User: The target is a nitrogen-fixing NifU domain protein from Candidatus Parvarchaeota, possibly just one domain of it: MEDDKFYELVELYRNPEHYGKLSKYNYSENGYSPSCGDKFSVYLDVENGIVKDASFDGKGCVISTVSLSKLCSFLIGKPLKEIEKMELKDVESLLGIEDISISRVKCATVGLDAVKKVYKEVKGS

The starting nanobody, numbered sequentially along its chain, is: QVQLQESGGGLVQAGGSLRLSCAASGTIDSIIAMGWYRQAPGKERELVASILDAGISKYADSVKGRFTISRDNAKNTVYLQMNSLKPEDTAVYYCAVEKLPRPGYGESYYYWGQGTQVTVSS

Computed backbone of the complex, before any changes:
């Protein structure tokens, strides 16, 4: 179980789903985490409030990369407004990890925070 | 370029404890795992323990329950607490980091320390 999680995370880092800039998108946002040196961009194709497609690119640590990949998978097909109430616990659930250390919280939530900024932009237009 | 500085090895009687440490410096971005390997004379280098930035770790079966790996992300330092040492643990212990600069691209790069000797006498 625990060894399986180690291998799972490394494999997801090596082959993340939804990595690469979308050919069609109408919203994008940058994510930065000084504590782990992450620099990512998130791309969303949002139509009628629904996330039709989502992706990210950039570089960072295992936690930020895997959390962004999983977040993109989660959002596709759903109302973007669902991001509004998502918190660290939801990211932990997507990763299958409990109690992410305080020093890694910003890495874990870099994608969540970026998509929340997109939602604020969509909501205000 | 990553530089690794190991410390904490030495001579200890069976049943004793040692704590190894390894500090990483240089271009430390994109480190996906830090860990310890060991090599006894005439044997191949083998994994002892490895830890991800999230704290998820794995151990060789021969050390489970006796050794604990931990990581101080602020210092980019990995530690190996070795308890209940056995003569079979005698080896040169190497700190290692694994980098993959871009997700989904190319092979991992490994950087190695110079090694620190651990000798367990019966």
């Amino acid at each position: 179980m625990e060894d399986d999680k180690f291998y799972e995370l490394v494999e997801l880092y090596r082959n993340p789903e939804h990595y690469g800039k979308l050919s069609k998108y109408n919203y994008s946002e940058n994510g930065y985490s000084p504590s782990c040196g992450d620099k990512f961009s998130v791309y969303l194709d949002v139509e009628n409030g629904i996330v039709k497609d989502a992706s990210f690119d950039g570089k960072g640590c295992v936690i930020s990369t895997v959390s962004l990949s999983k977040l993109c998978s989660f959002l596709i097909g759903k109302p973007l407004k669902e991001i509004e109430k998502m918190e660290l616990k939801d990211v932990e659930s997507l990763l299958g990890i409990e109690d992410i250390s305080i020093s890694r919280v910003k890495c874990a939530t870099v994608g969540l925070d970026a998509v929340k900024k997109v939602y604020k932009e969509v909501k205000g237009s | 370029q990553v530089q690794l500085q190991e410390s904490g090895g030495g001579l200890v009687q069976a049943g004793g404890s040692l704590r190894l440490s390894c500090a990483a410096s240089g271009t430390i971005d994109s480190i996906i795992a830090m860990g310890w390997y060991r090599q006894a004379p005439g044997k191949e280098r083998e994994l002892v323990a490895s830890i991800l930035d999230a704290g998820i770790s794995k151990y060789a079966d021969s050390v489970k329950g006796r050794f604990t790996i931990s990581r101080d992300n602020a210092k980019n330092t990995v530690y190996l607490q070795m308890n209940s040492l056995k003569p079979e643990d005698t080896a040169v212990y190497y700190c290692a980091v694994e980098k993959l600069p871009r997700p989904g691209y190319g092979e991992s790069y490994y950087y190695w320390g110079q090694g620190t000797q651990v000798t367990v006498s019966s």

Reply: All structures and binding outcomes here are computed predictions, with no experiment behind them.

User: What happens with D53W in the nanobody's CDR2 and G104Q in CDR3?

Reply: This candidate ranks far worse than the start and has no reliable pose. D53 originally forms a salt bridge with target R104, while G104 makes backbone hydrogen bonds with target Y13 and R14. Losing the charge or crowding that backbone could be responsible.

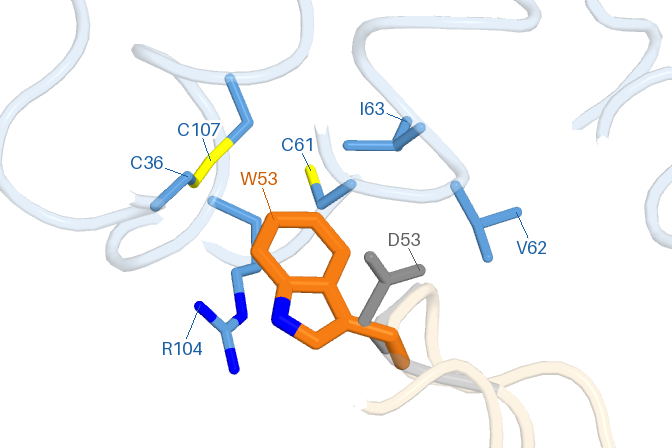
D53W near target C61, I63 and R104, with the old side chain gray, the new one orange and target residues blue. The close-ups each come from a single predicted structure, whose polar contacts are dashed; the description keeps to bonds found in a majority of the models.

User: What about I56S and K58R in CDR2, with G104T and S108K in CDR3?

Reply: It also ranks far worse, and its placement is uncertain. In the incumbent, I56 and K58 flank target F6, and S108 hydrogen-bonds to target R14, which a lysine might repel. No single change can be blamed.

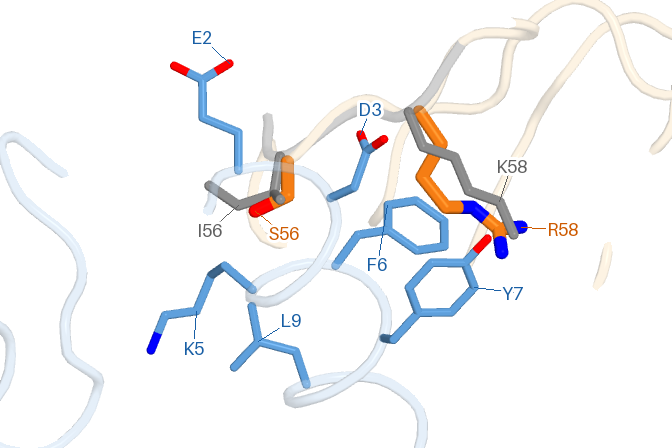
K58R and I56S laid onto the earlier pose, near target K5, F6, Y7 and L9.

User: And I56D alone?

Reply: A far weaker binder is expected, with no dependable pose. I56 rests against K5, F6 and L9 on a target helix, a largely hydrophobic patch that probably cannot accommodate a carboxylate.

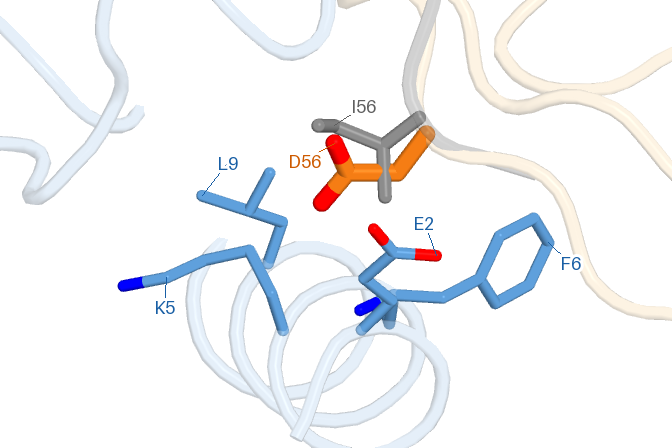
I56D laid onto the earlier pose, near target K5, F6 and L9.

User: How does S30L in CDR1 fare?

Reply: It ranks better and becomes the incumbent. Serine only grazes target K59, whereas leucine packs against it, plausibly along the lysine's hydrocarbon stem. Other contacts shift too: binder I32 trades target V62 for V10, and binder K64 loses its salt bridge to target D3.

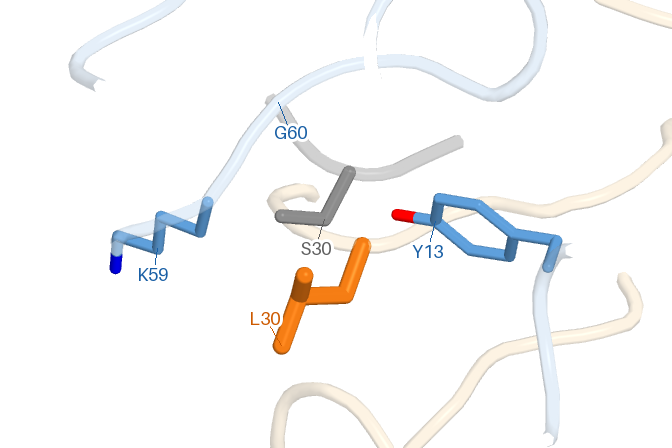
S30L beside target Y13, K59 and G60.

User: What do S50K in CDR2 and G106N in CDR3 do?

Reply: The pair ranks far worse, leaving no trustworthy pose. S50 sits against target F6, where a long, charged side chain may not fit. G106 shares a backbone hydrogen bond with target R14, which asparagine could disturb.

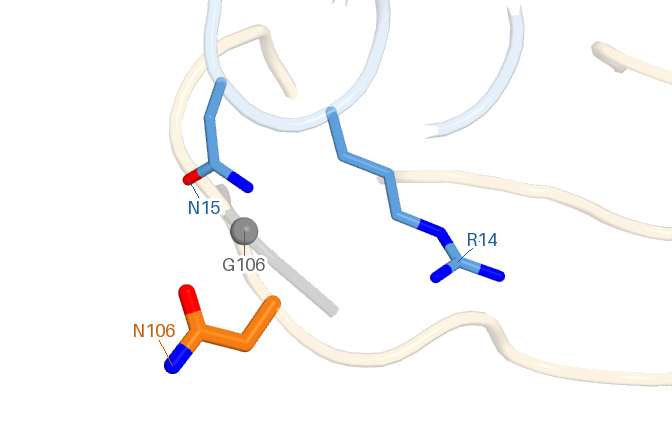
G106N laid onto the earlier pose, near target R14 and N15.

User: Suppose D29E and L30I are combined with D53Y and G104S?

Reply: This is expected to be a far weaker binder, and its position is unresolved. D29 and L30 both engage target K59 in the incumbent, and D53 meets target C61, V62 and R104. As in the first candidate, an aromatic at 53 accompanies the loss of G104, so their effects remain entangled.

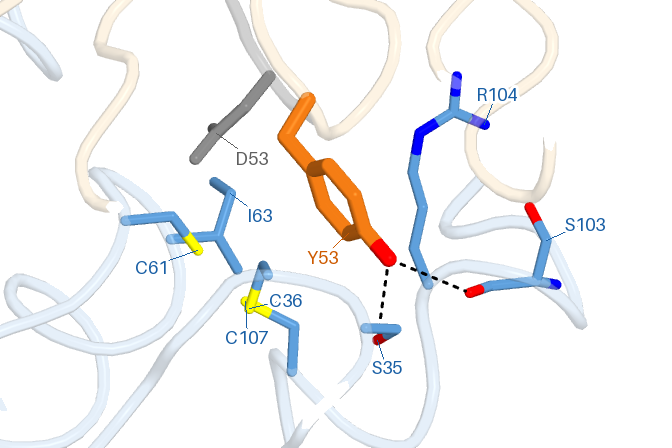
D53Y near target C61, I63 and R104.

User: What about A33S in CDR1 with K58A?

Reply: Together they rank better, giving a new incumbent. S33 packs against target F6, which alanine only brushed. A58 gives up a hydrogen bond to target Y7 but still touches D3, F6 and Y7, and binder K64 regains its salt bridge with D3. Small side chains may suit this surface, though neither change is isolated.

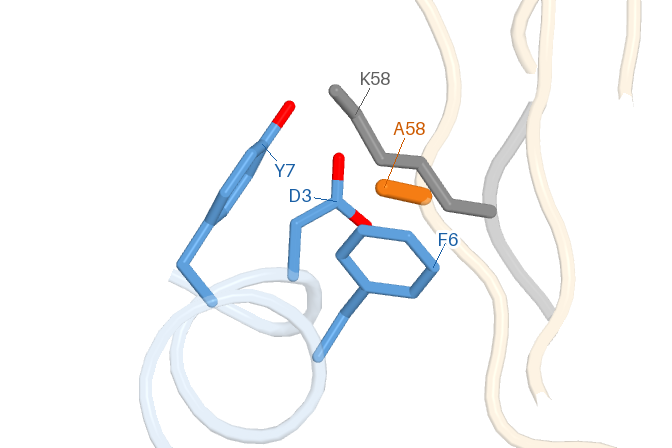
K58A beside target D3, F6 and Y7.

User: And L52I in CDR2 with Y110I in CDR3?

Reply: The ranking is about the same, so neither is kept. Isoleucine covers target F6 and L9 as leucine does, and position 110 loses only a faint contact with target R14.

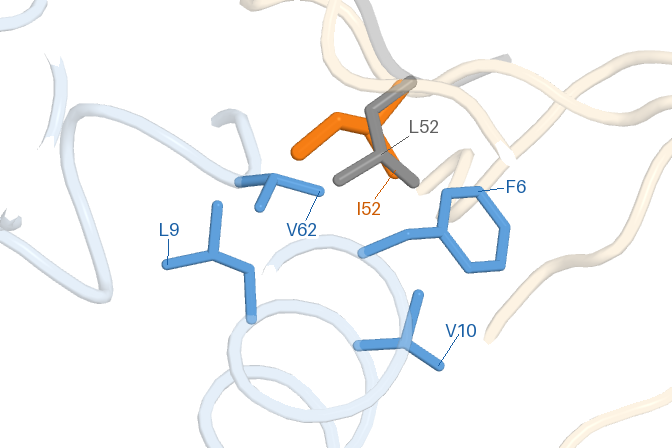
L52I near target F6, L9, V10 and V62.

User: How do S50F and D53E turn out?

Reply: They rank far worse, and the nanobody docks differently. Position 50 leaves target F6 for I102, V105 and K106, while position 53 leaves target R104 for a salt bridge with K117. Phenylalanine may be too bulky for the original site.

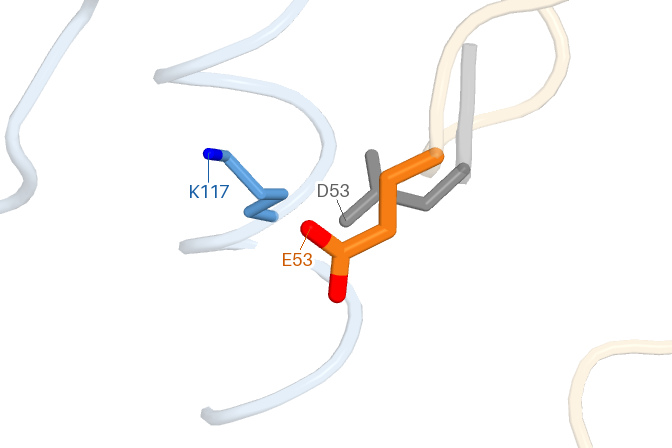
D53E near target K117, with the old binder laid onto the new pose.

User: What comes of L30Y with Y110P?

Reply: The expectation is a far weaker binder. Y30 still lies against target K59, but binder S33 loses target F6 and binder G106 loses its backbone bond to target R14. Since isoleucine seemed tolerable at 110, proline may distort the base of CDR3, although the tyrosine could also contribute.

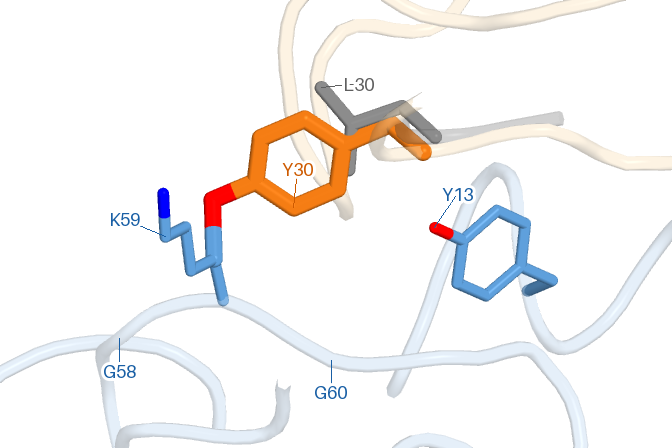
L30Y beside target Y13, G58, K59 and G60.

User: And P101V in CDR3?

Reply: It ranks about level with the incumbent and is not retained. Neither proline nor valine makes a lasting target contact, and small shifts elsewhere bring no net gain.

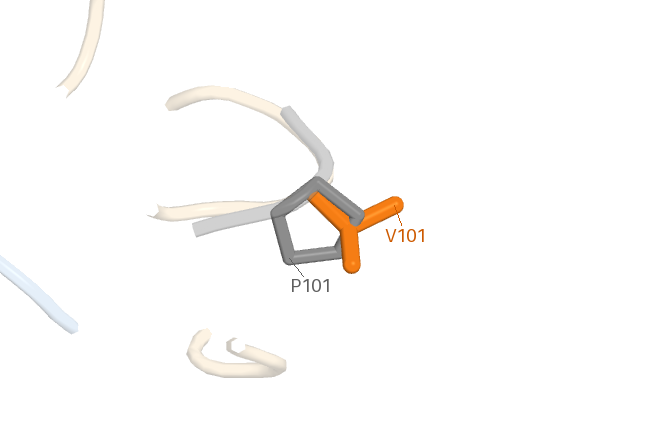
P101V, with no target residue close enough to draw.

User: What about I56E with P103R in CDR3?

Reply: This candidate ranks far worse, with no settled pose. Glutamate puts an acid where I56 meets target K5, F6, L9 and I97, echoing I56D. Arginine replaces a proline nestled against target Y19 and K59, and might repel that lysine.

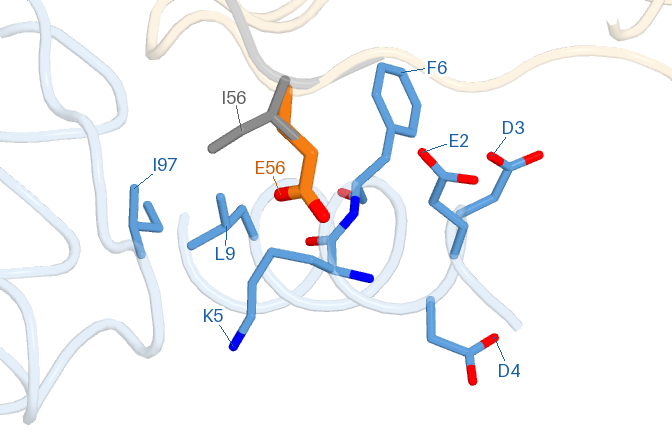
I56E laid onto the earlier pose, near target K5, F6, L9 and I97.

User: How about L30G with Y105R in CDR3?

Reply: It is expected to be a weaker binder. Glycine gives up the packing on target K59, consistent with the earlier gain from leucine. Position 105 still only skims target R14, but neighboring G106 loses its backbone bond there, so either change may matter.

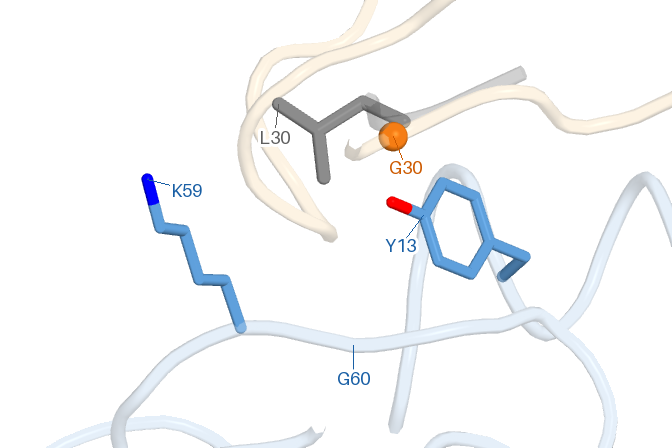
L30G near target Y13, K59 and G60.

User: What happens with P103F and S108G?

Reply: They rank far worse. P103's packing on target Y19 and K59 disappears, as does S108's hydrogen bond to target R14. Binder Y105 now reaches target P16 and Y19, suggesting a rearranged loop, and binder D29 loses its salt bridge with K59.

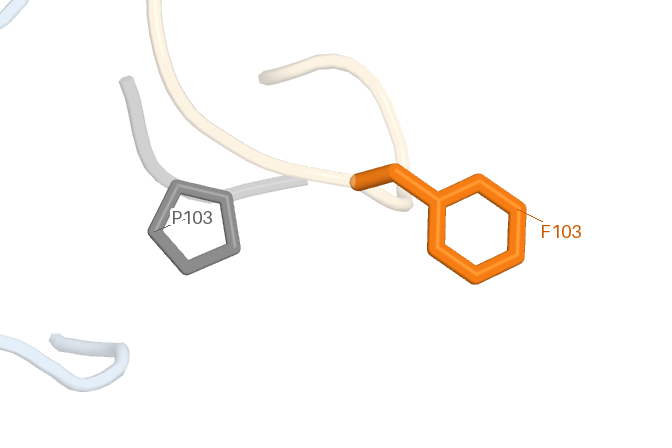
P103F, with the old binder laid onto the new pose and no target residue close enough to draw.

User: And I28L in CDR1, L52I and S57A in CDR2, and Y105S?

Reply: This set ranks better and takes over as the incumbent. Position 28 stays off the target, I52 keeps target F6 and L9, and positions 57 and 105 make only glancing contacts. Binder D53 swaps a backbone hydrogen bond to target R104 for a salt bridge, and S108 loses its bond to target R14. These contacts do not clearly explain the gain.

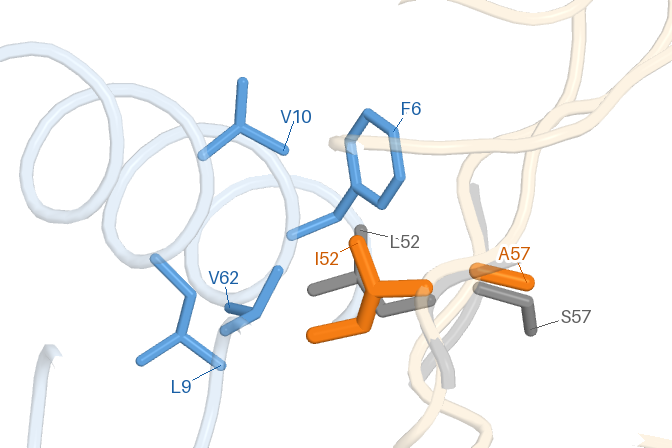
L52I and S57A near target F6, L9, V10 and V62.

User: What do S105T and S108F do?

Reply: They rank worse. T105 lightly touches target R14 and N15, and F108 packs against R14, which serine only grazed. The added contact does not pay off, for reasons that are unclear.

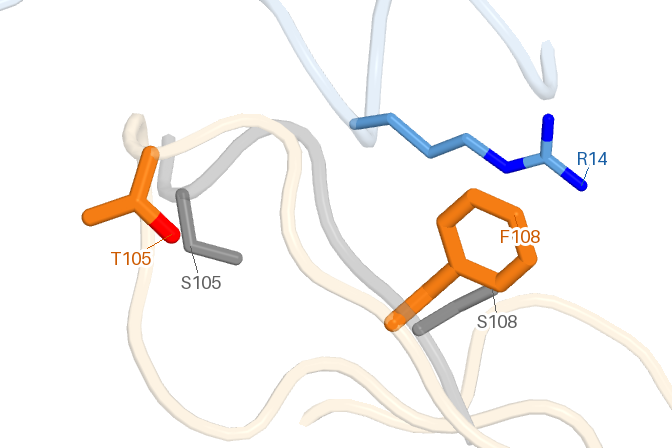
S105T and S108F beside target R14.

User: What about D29G and I32P in CDR1?

Reply: The ranking hardly moves, and the incumbent stays. The salt bridge from D29 to target K59 goes, along with L30's packing there, and P32 keeps target Y13 but loses V10. New contacts from binder I52 and D53 to target V62 may compensate.

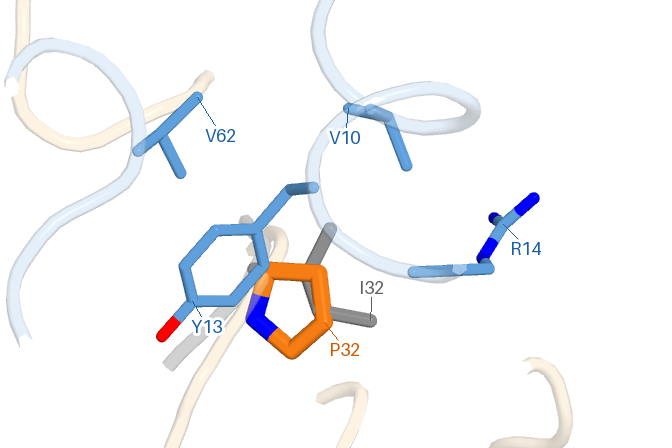
I32P near target V10, Y13, R14 and V62.

User: And E107D in CDR3?

Reply: It ranks about the same and is not adopted. Glutamate has no persistent target contact, and the shorter aspartate merely brushes target R14.

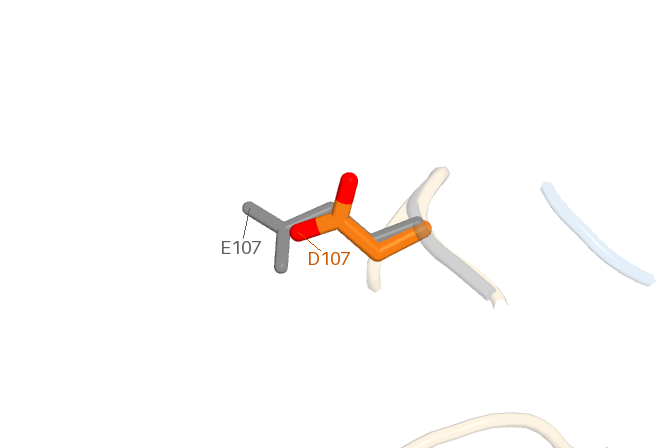
E107D, with no target residue close enough to draw.

User: Which design comes out best overall?

Reply: The incumbent carrying I28L, S30L, A33S, L52I, S57A, K58A and Y105S ranks far better than the start and has a confidently predicted interface: QVQLQESGGGLVQAGGSLRLSCAASGTLDLIISMGWYRQAPGKERELVASIIDAGIAAYADSVKGRFTISRDNAKNTVYLQMNSLKPEDTAVYYCAVEKLPRPGSGESYYYWGQGTQVTVSS

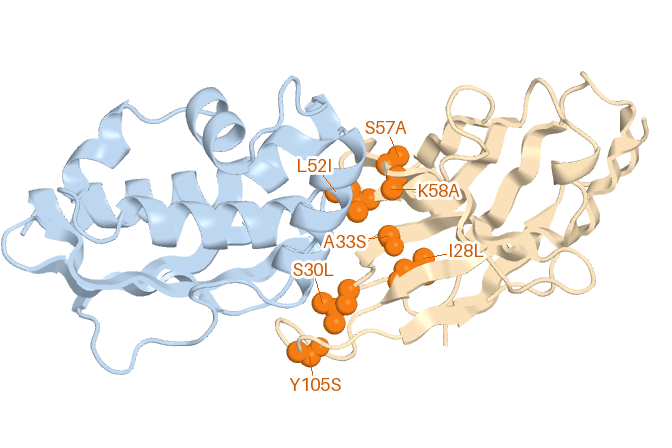
The final complex, with the target pale blue, the binder pale orange and side chains that differ from the start as orange spheres.

User: What does this target want from a binder?

Reply: The predictions favor covering the target's helical patch around F6 and L9 with aliphatic side chains at binder positions 52 and 56, flanked by small residues at 33, 50 and 58. They also favor leucine at 30 against target K59, with binder P103 against Y19 and K59. Binder I32 and L100 cover target Y13, and G106 bonds to the backbone of target R14.

Salt bridges join binder D53 to target R104, E98 to R14, K64 to D3, and D29 to K59, though the last appears dispensable alongside I32P. Binder positions 101 and 107 tolerate the changes tried.

The clearest thing to avoid is an acid at 56. Large residues at 50, proline at 110, and replacements of D53, P103, G104 or G106 also accompany far worse predictions, but only in combinations, so each is a less certain warning.